Biochemist: This site on aspartate--tRNA ligase from Coniochaeta mixes acidic and basic side chains with aromatic rings and exposed backbone. How does a nanobody satisfy such varied chemistry?
The target sequence is MAIAADFQRVYEVGPVFYFKNSGSDECLAEYIGLDLEMTLSYSYNELMQVVCGLLKDIFATVQSMRGLQILRQRQPSVDLVWPDKLPIVHFGDALQMLRKDGFDAEDKDLSAQDEKRLGELVKERYESDCYVLDRLPACAQPFYMQKCVEDLAWTNSFDVFVRGQRIGSGGQRIHEPQELRMSMRNTGMSEDDVEEYLIGFDLGIPPHGGASLDLDRLVAALLQLEDHCYLLPTISGLR
The starting nanobody is QVQLVESGGGLVQPGRSLRLSCAASGYTSSFRYSAWYRQAPGKQRELVASIDIFRIIFYADSVKGRFTISRDNGKNTVYLQMNSLKPEDTAVYYCNVGNGVYWGQGTQVTVSS

Predicted structure:
Amino acid sequence: MAIAADFQRVYEVGPVFYFKNSGSDECLAEYIGLDLEMTLSYSYNELMQVVCGLLKDIFATVQSMRGLQILRQRQPSVDLVWPDKLPIVHFGDALQMLRKDGFDAEDKDLSAQDEKRLGELVKERYESDCYVLDRLPACAQPFYMQKCVEDLAWTNSFDVFVRGQRIGSGGQRIHEPQELRMSMRNTGMSEDDVEEYLIGFDLGIPPHGGASLDLDRLVAALLQLEDHCYLLPTISGLR
Amino acid sequence: QVQLVESGGGLVQPGRSLRLSCAASGYTSSFRYSAWYRQAPGKQRELVASIDIFRIIFYADSVKGRFTISRDNGKNTVYLQMNSLKPEDTAVYYCNVGNGVYWGQGTQVTVSS
């Protein structure tokens, strides 16, 4: 059975975050999502560590459920395997891994086929069914994504993969108004639109980031479903 | 082999509505920055609307309150609902995913009497 993933709110003392379902009535017809937003004190690694910790808790919880063992009698699948510290692979290194394997992967983004093969390579190297691909190319990221201080060709952003399926994404947003202004001007926004958007930053928006997880895709990856059917209609039909 | 296919453009009278669709294949758009751009003859391509991985939405001032961007992750499709169309909205509309990495071929929208 699909896990019930109605994460809506988080209580905190340190960094601020909250969970919400991605959904109105229309979103219940689309997928069940988990969205996270938090302030950042040091780096986007804080955000990745929160996401990784959450995923490991989900994996352990779901794989301990008796219902999963029963479901596997009809839908064979094996347990996910993951180390205590989930692999974090930089996009540039991942690209080299694919190219050494004979894939002609583009240096701007990965196709679904590239992502599937990368999942196999990561499993071989790190013995993990789950990994994070970070430092995504700046040229393929939205204007608001924070660029890496060390090399502006990359961003403080990441994708999350389970068995070669991208099940989530996240990153740090640009919070400095002048940096955001410069980035926005490169996207074809009018000067009036740039200035209108920046009004919100007069209120001292702190460094922040967020992540979004597709729980339907996560369950499909856990159960090794060949047909990537969405689980929302099934859950709705079981009322 | 990533492909983006736009549809829904056409010729309409001022004040009418159109809904543009952009279907993606070979690419998981549900967790990518998605945007609609437009280009009028003799002008630079401009950002019209975007929706990000955090579900934060941007609209150009010229379309605020009239246009709505949305997406259906299950169909790997991004939409632009365009209401109260004006002659100034006449342009080729382009779907963009991955912030300039993948573009559709464009769909013509013409608003005239």

Structural biologist: We can follow it design by design, comparing each with the incumbent, the best so far. Every structure and effect here is predicted, and no binding measurement enters into it. Numbering runs sequentially along each chain, without an antibody scheme.

Biochemist: Does F54M/F58W, in CDR2, weaken or strengthen the binder's grip?

Structural biologist: It strengthens the predicted grip, and this design becomes the incumbent. Binder Phe54 lies against target Tyr144, Gly170, Arg173, Gly210 and Ala211; flexible methionine settles along Ser169, Gly170 and Ser212. Binder Trp58 keeps the old contacts with target Met189, Asp193 and Tyr197, and its larger ring adds Phe143. Better fit is plausible, but the pose shifts and neither mutation is tested alone.

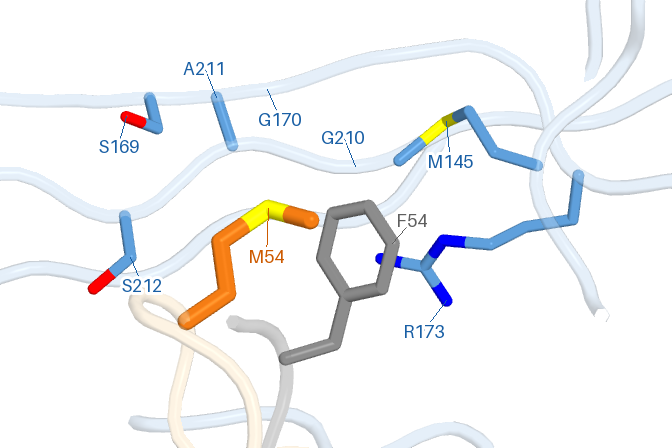
F54M near target Ser169, Gly170, Arg173 and Ser212, with the old side chain gray, the new one orange and target residues blue. Only one of the repeated predictions is pictured each time, with dashes for its possible hydrogen bonds; a bond that most other predictions lack is treated as absent in the text.

Biochemist: True or false: G100Q, in CDR3, would outperform the incumbent.

Structural biologist: True, by prediction, so it is carried forward. Binder Gly100 makes no steady contact, whereas glutamine hydrogen-bonds to the backbone of target Asn186. Binder Asn99 also gains a backbone hydrogen bond with target Cys139. The long amide probably helps by reaching a polar partner that glycine cannot.

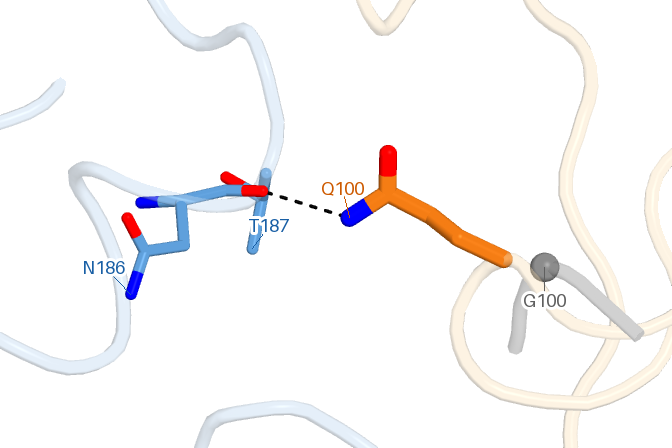
G100Q beside target Asn186 and Thr187.

Biochemist: Would S29P/R32Y, in CDR1, count as affinity maturation?

Structural biologist: No, predicted affinity erodes sharply, and the incumbent stays. Binder Arg32 forms salt bridges with target Asp109 and Asp159. Tyrosine hydrogen-bonds to Asp159 and rests against target Leu136 and Arg166, but supplies no charge. Binder Ser29 only grazes the target, and proline makes no lasting contact. Lost charge pairing, ring bulk or a constrained loop could each contribute.

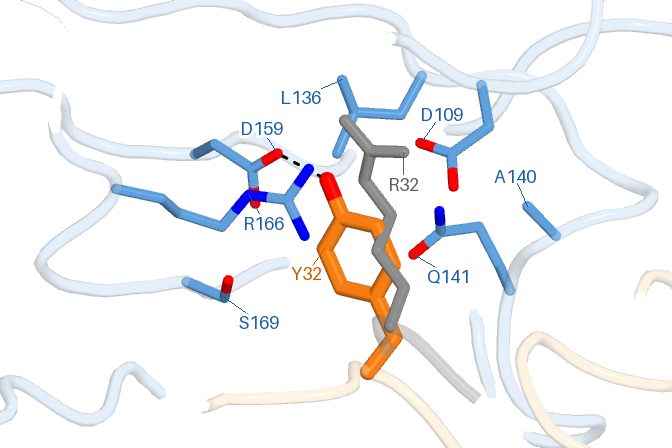
R32Y among target Asp109, Leu136, Asp159 and Arg166.

Biochemist: If the binder carried Y33I, in CDR1, would it bind more strongly?

Structural biologist: No, computed binding stays about the same, so we keep tyrosine. Binder Tyr33 covers target Gln141 and Pro142, while isoleucine retains only Pro142. A nonpolar contact with that proline may be enough without an aromatic ring.

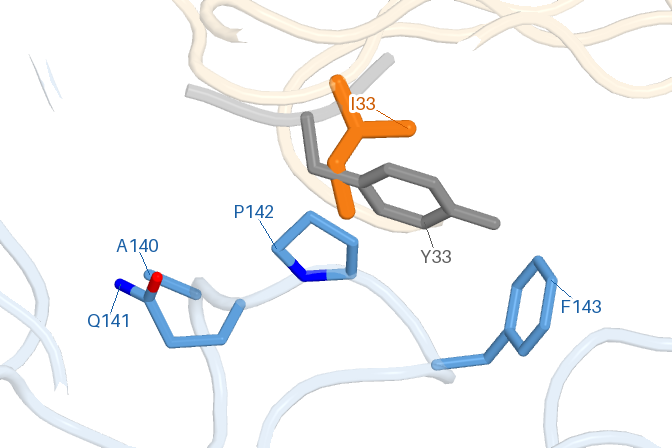
Y33I next to target Gln141 and Pro142.

Biochemist: Relative to the incumbent, should R32N raise or lower binding?

Structural biologist: Neither; predicted binding is essentially unchanged, and arginine stays. The salt bridges to target Asp109 and Asp159 disappear, but binder Asn32 hydrogen-bonds to target Asp159 and Arg166 and pairs its backbone with Ala140. It also removes a positive charge from beside Arg166. These gains seem to offset the loss, so charge is not essential here.

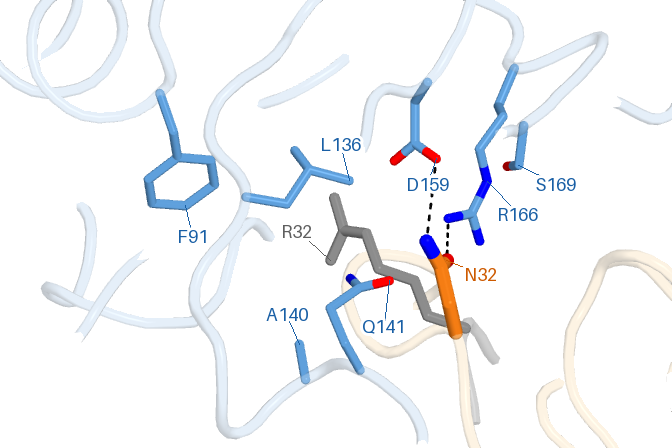
R32N near target Ala140, Asp159 and Arg166.

Biochemist: Suppose Y33D/I53V were introduced, spanning CDR1 and CDR2. What would happen?

Structural biologist: Modelled binding weakens greatly, and the design is dropped. Binder Asp33 still meets target Pro142 but loses Gln141. Shortening binder Ile53 to valine keeps target Ser169 and gives up Arg166, and the pose moves. Placing a carboxylate against a nonpolar proline may be costly, though the valine could share the blame.

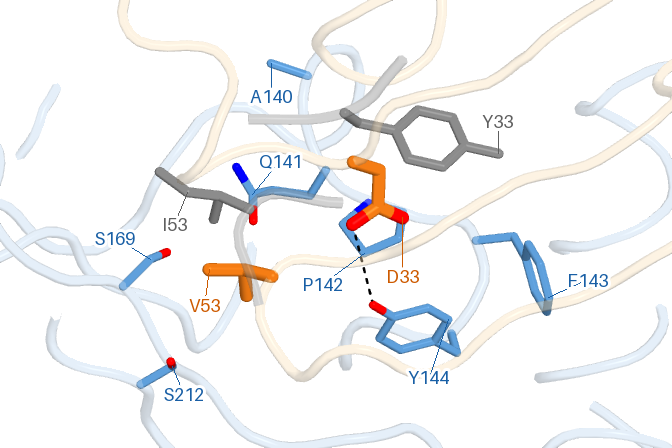
Y33D and I53V with target Gln141, Pro142 and Ser169.

Biochemist: Does I56L/W58M, in CDR2, loosen or tighten the grip?

Structural biologist: It loosens the predicted grip, so the incumbent holds. Binder Leu56 touches target Tyr144 and Arg173 just as isoleucine does. Binder Met58 keeps target Tyr197 but trades Met189 and Asp193 for Phe143, Tyr144 and Val194. Losing the broad tryptophan ring is the likelier cause, although the pair cannot prove it.

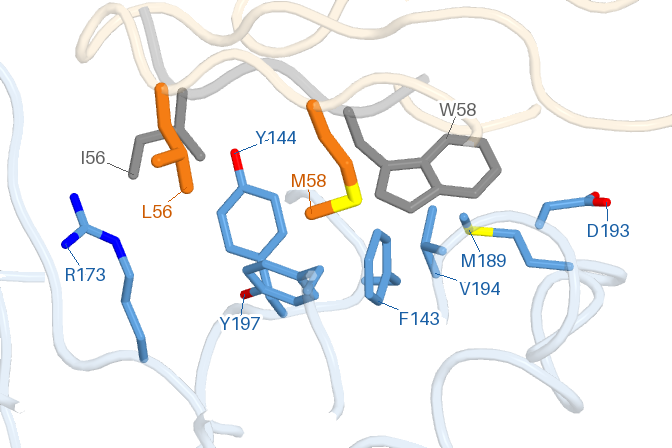
W58M and I56L among target Tyr144, Arg173, Met189, Asp193 and Tyr197.

Biochemist: True or false: Y102R, in CDR3, would beat the incumbent.

Structural biologist: False, it is predicted to fall far short and is set aside. Binder Tyr102 hydrogen-bonds to target Glu106. Arginine might seem a natural partner for that acid, yet it finds no steady contact. The pose shifts, and binder Tyr37 loses its hydrogen bond to the backbone of target Thr187. The tyrosine may help position the whole binder.

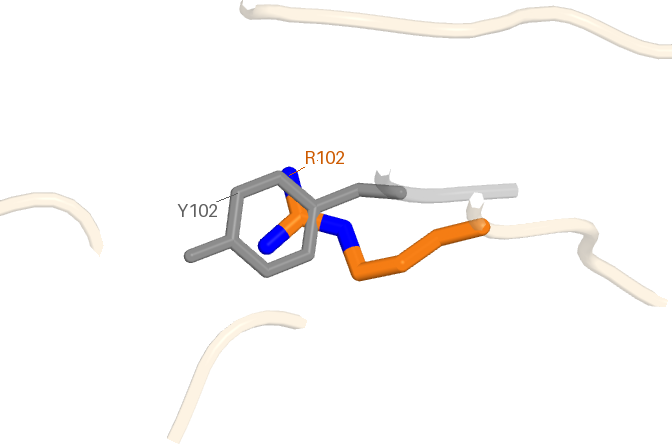
Y102R, with the old binder laid onto the new pose and no target residue close enough to draw.

Biochemist: Would S29L/Y33F, in CDR1, mature affinity?

Structural biologist: No, computed affinity declines, and neither mutation is kept. Binder Leu29 loses serine's faint touch on target Ala112 and Glu115, while Phe33 leaves target Gln141 and Pro142 as the pose shifts. Since isoleucine is tolerated at 33, the missing hydroxyl alone is an unconvincing explanation, and the leucine may contribute.

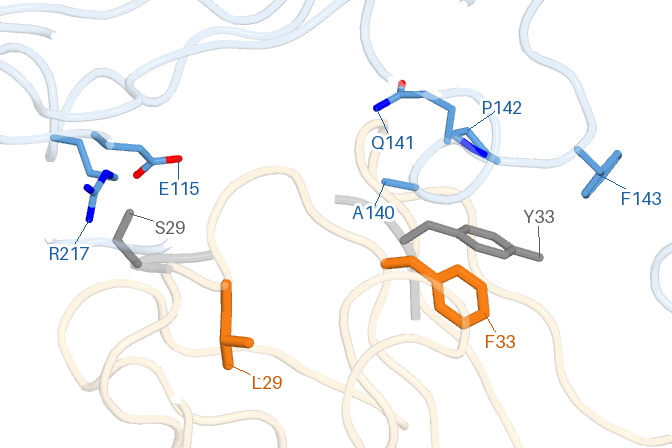
Y33F and S29L with target Glu115, Gln141 and Pro142.

Biochemist: With I56K in CDR2, would binding get stronger?

Structural biologist: Yes, it is predicted to, and this design becomes the incumbent. Binder Lys56 preserves isoleucine's contact with target Tyr144, but replaces packing against Arg173 with a nearby like charge. Elsewhere, binder Arg55 leaves target Asp35 and Ser212 for Tyr18, and binder Lys75 hydrogen-bonds to the backbone of target Asn21. The local contacts do not explain the gain.

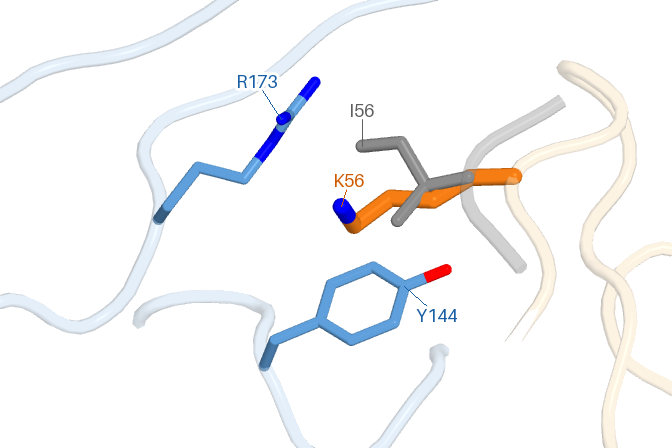
I56K beside target Tyr144 and Arg173.

Biochemist: Against that incumbent, would R32V raise or lower binding?

Structural biologist: Lower it, and by a lot in the prediction, so arginine remains. Binder Val32 gives up the salt bridges to target Asp109 and Asp159 and the contact with Ala140, merely brushing Arg166 and Ser169. Unlike asparagine, its side chain offers no replacement hydrogen bonds, which probably leaves this polar patch unsatisfied.

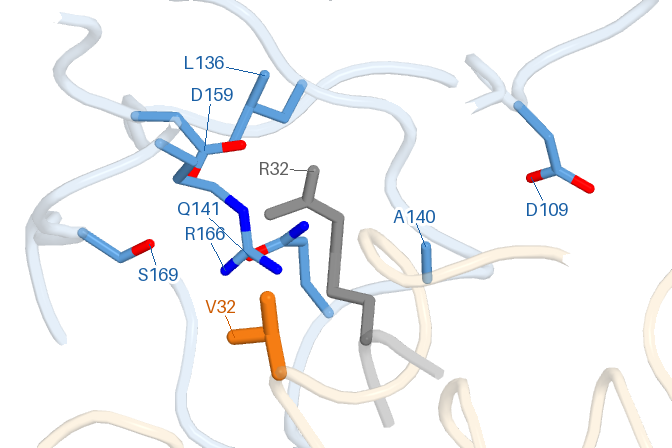
R32V among target Asp109, Ala140, Asp159 and Arg166.

Biochemist: Suppose we introduce R55Q in CDR2. What happens to binding?

Structural biologist: Little change is predicted, and the incumbent stands. Binder Arg55 leans against target Tyr18, whereas glutamine only skims target Tyr31. That suggests neither the charge nor the Tyr18 contact contributes much in this setting.

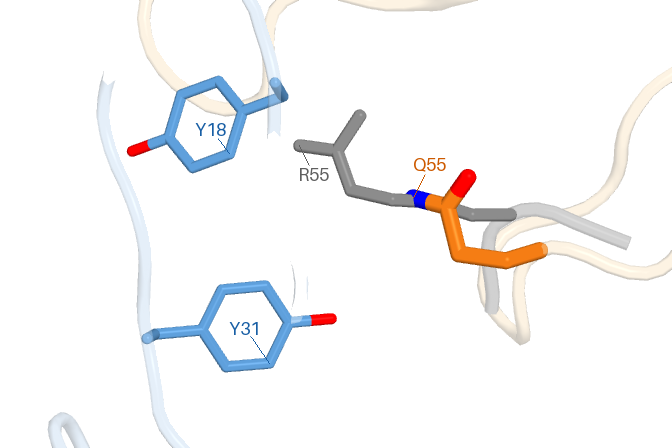
R55Q near target Tyr18 and Tyr31.

Biochemist: Does R55M/Q100L weaken or strengthen the grip?

Structural biologist: It weakens the modelled grip severely, and the design is discarded. Binder Met55 moves from target Tyr18 to Phe143 and Tyr144. Binder Leu100 cannot make glutamine's hydrogen bond to the backbone of target Asn186, and scarcely reaches Thr187. The earlier gain from glutamine points to position 100, but methionine at 55 is never tested alone.

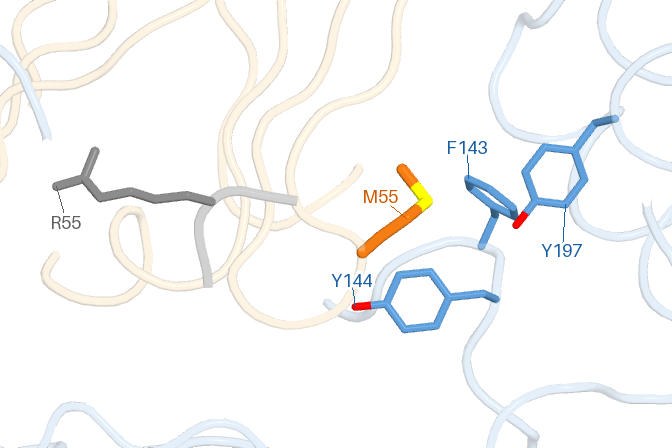
R55M near target Phe143, Tyr144 and Tyr197, with the old binder laid onto the new pose.

Biochemist: True or false: I53K would outperform the incumbent.

Structural biologist: False, it is predicted to do far worse and is rejected. Binder Ile53 rests against target Arg166. Lysine keeps that contact, adds target Ser169 and forms a salt bridge with Asp159, while binder Ser29 loses its hydrogen bond to the backbone of target Leu110. The new contacts do not explain the drop. Perhaps another positive charge is unwelcome near target Arg166 and binder Arg32, which already pairs with Asp159.

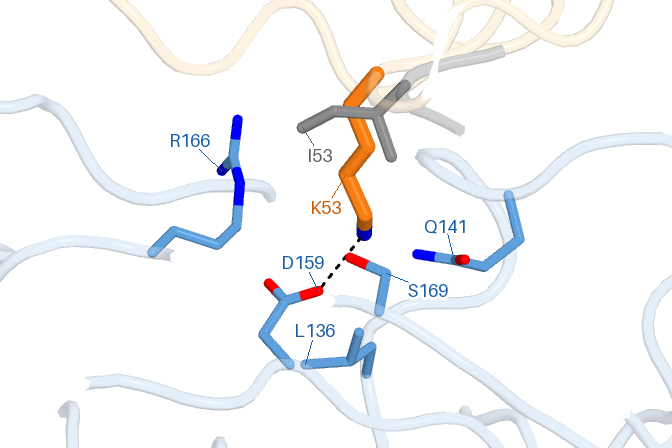
I53K among target Asp159, Arg166 and Ser169.

Biochemist: Which design is best overall?

Structural biologist: The one carrying F54M/I56K/F58W/G100Q, which is predicted to bind far better than the start, with a confidently modelled interface.
Its sequence is QVQLVESGGGLVQPGRSLRLSCAASGYTSSFRYSAWYRQAPGKQRELVASIDIMRKIWYADSVKGRFTISRDNGKNTVYLQMNSLKPEDTAVYYCNVGNQVYWGQGTQVTVSS

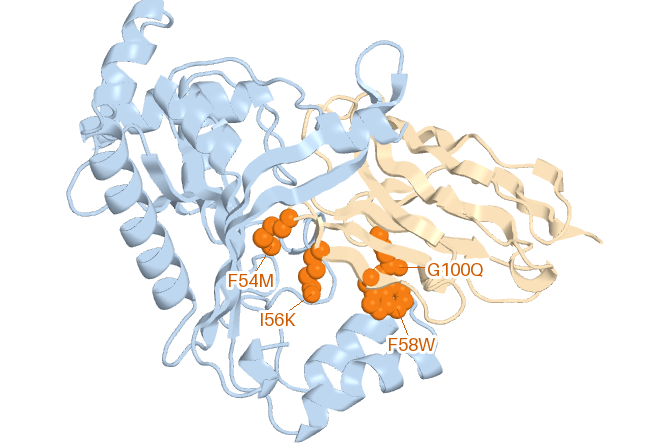
The final complex, with the target pale blue, the binder pale orange and side chains that differ from the start as orange spheres.

Biochemist: What does this target want from a binder?

Structural biologist: In CDR1, the predictions favor a polar side chain at 32 that can engage target Asp159, either arginine or asparagine, and tyrosine or isoleucine at 33 against target Pro142. In CDR2, they favor isoleucine at 53, with methionine at 54 along target Ser169 and Gly170 and tryptophan at 58 against Met189 and Tyr197, those two supported as a pair. Lysine is preferred at 56 for unclear reasons, while 55 accepts arginine or glutamine. In CDR3, they favor glutamine at 100, reaching the backbone of target Asn186, and keeping tyrosine at 102.

They argue against valine at 32, lysine at 53 and arginine at 102. Proline or leucine at 29, tyrosine at 32, aspartate or phenylalanine at 33, methionine at 58 and leucine at 100 are also suspect, though each is seen only alongside another mutation. A positive charge added near a target acid is no guarantee of better predicted binding.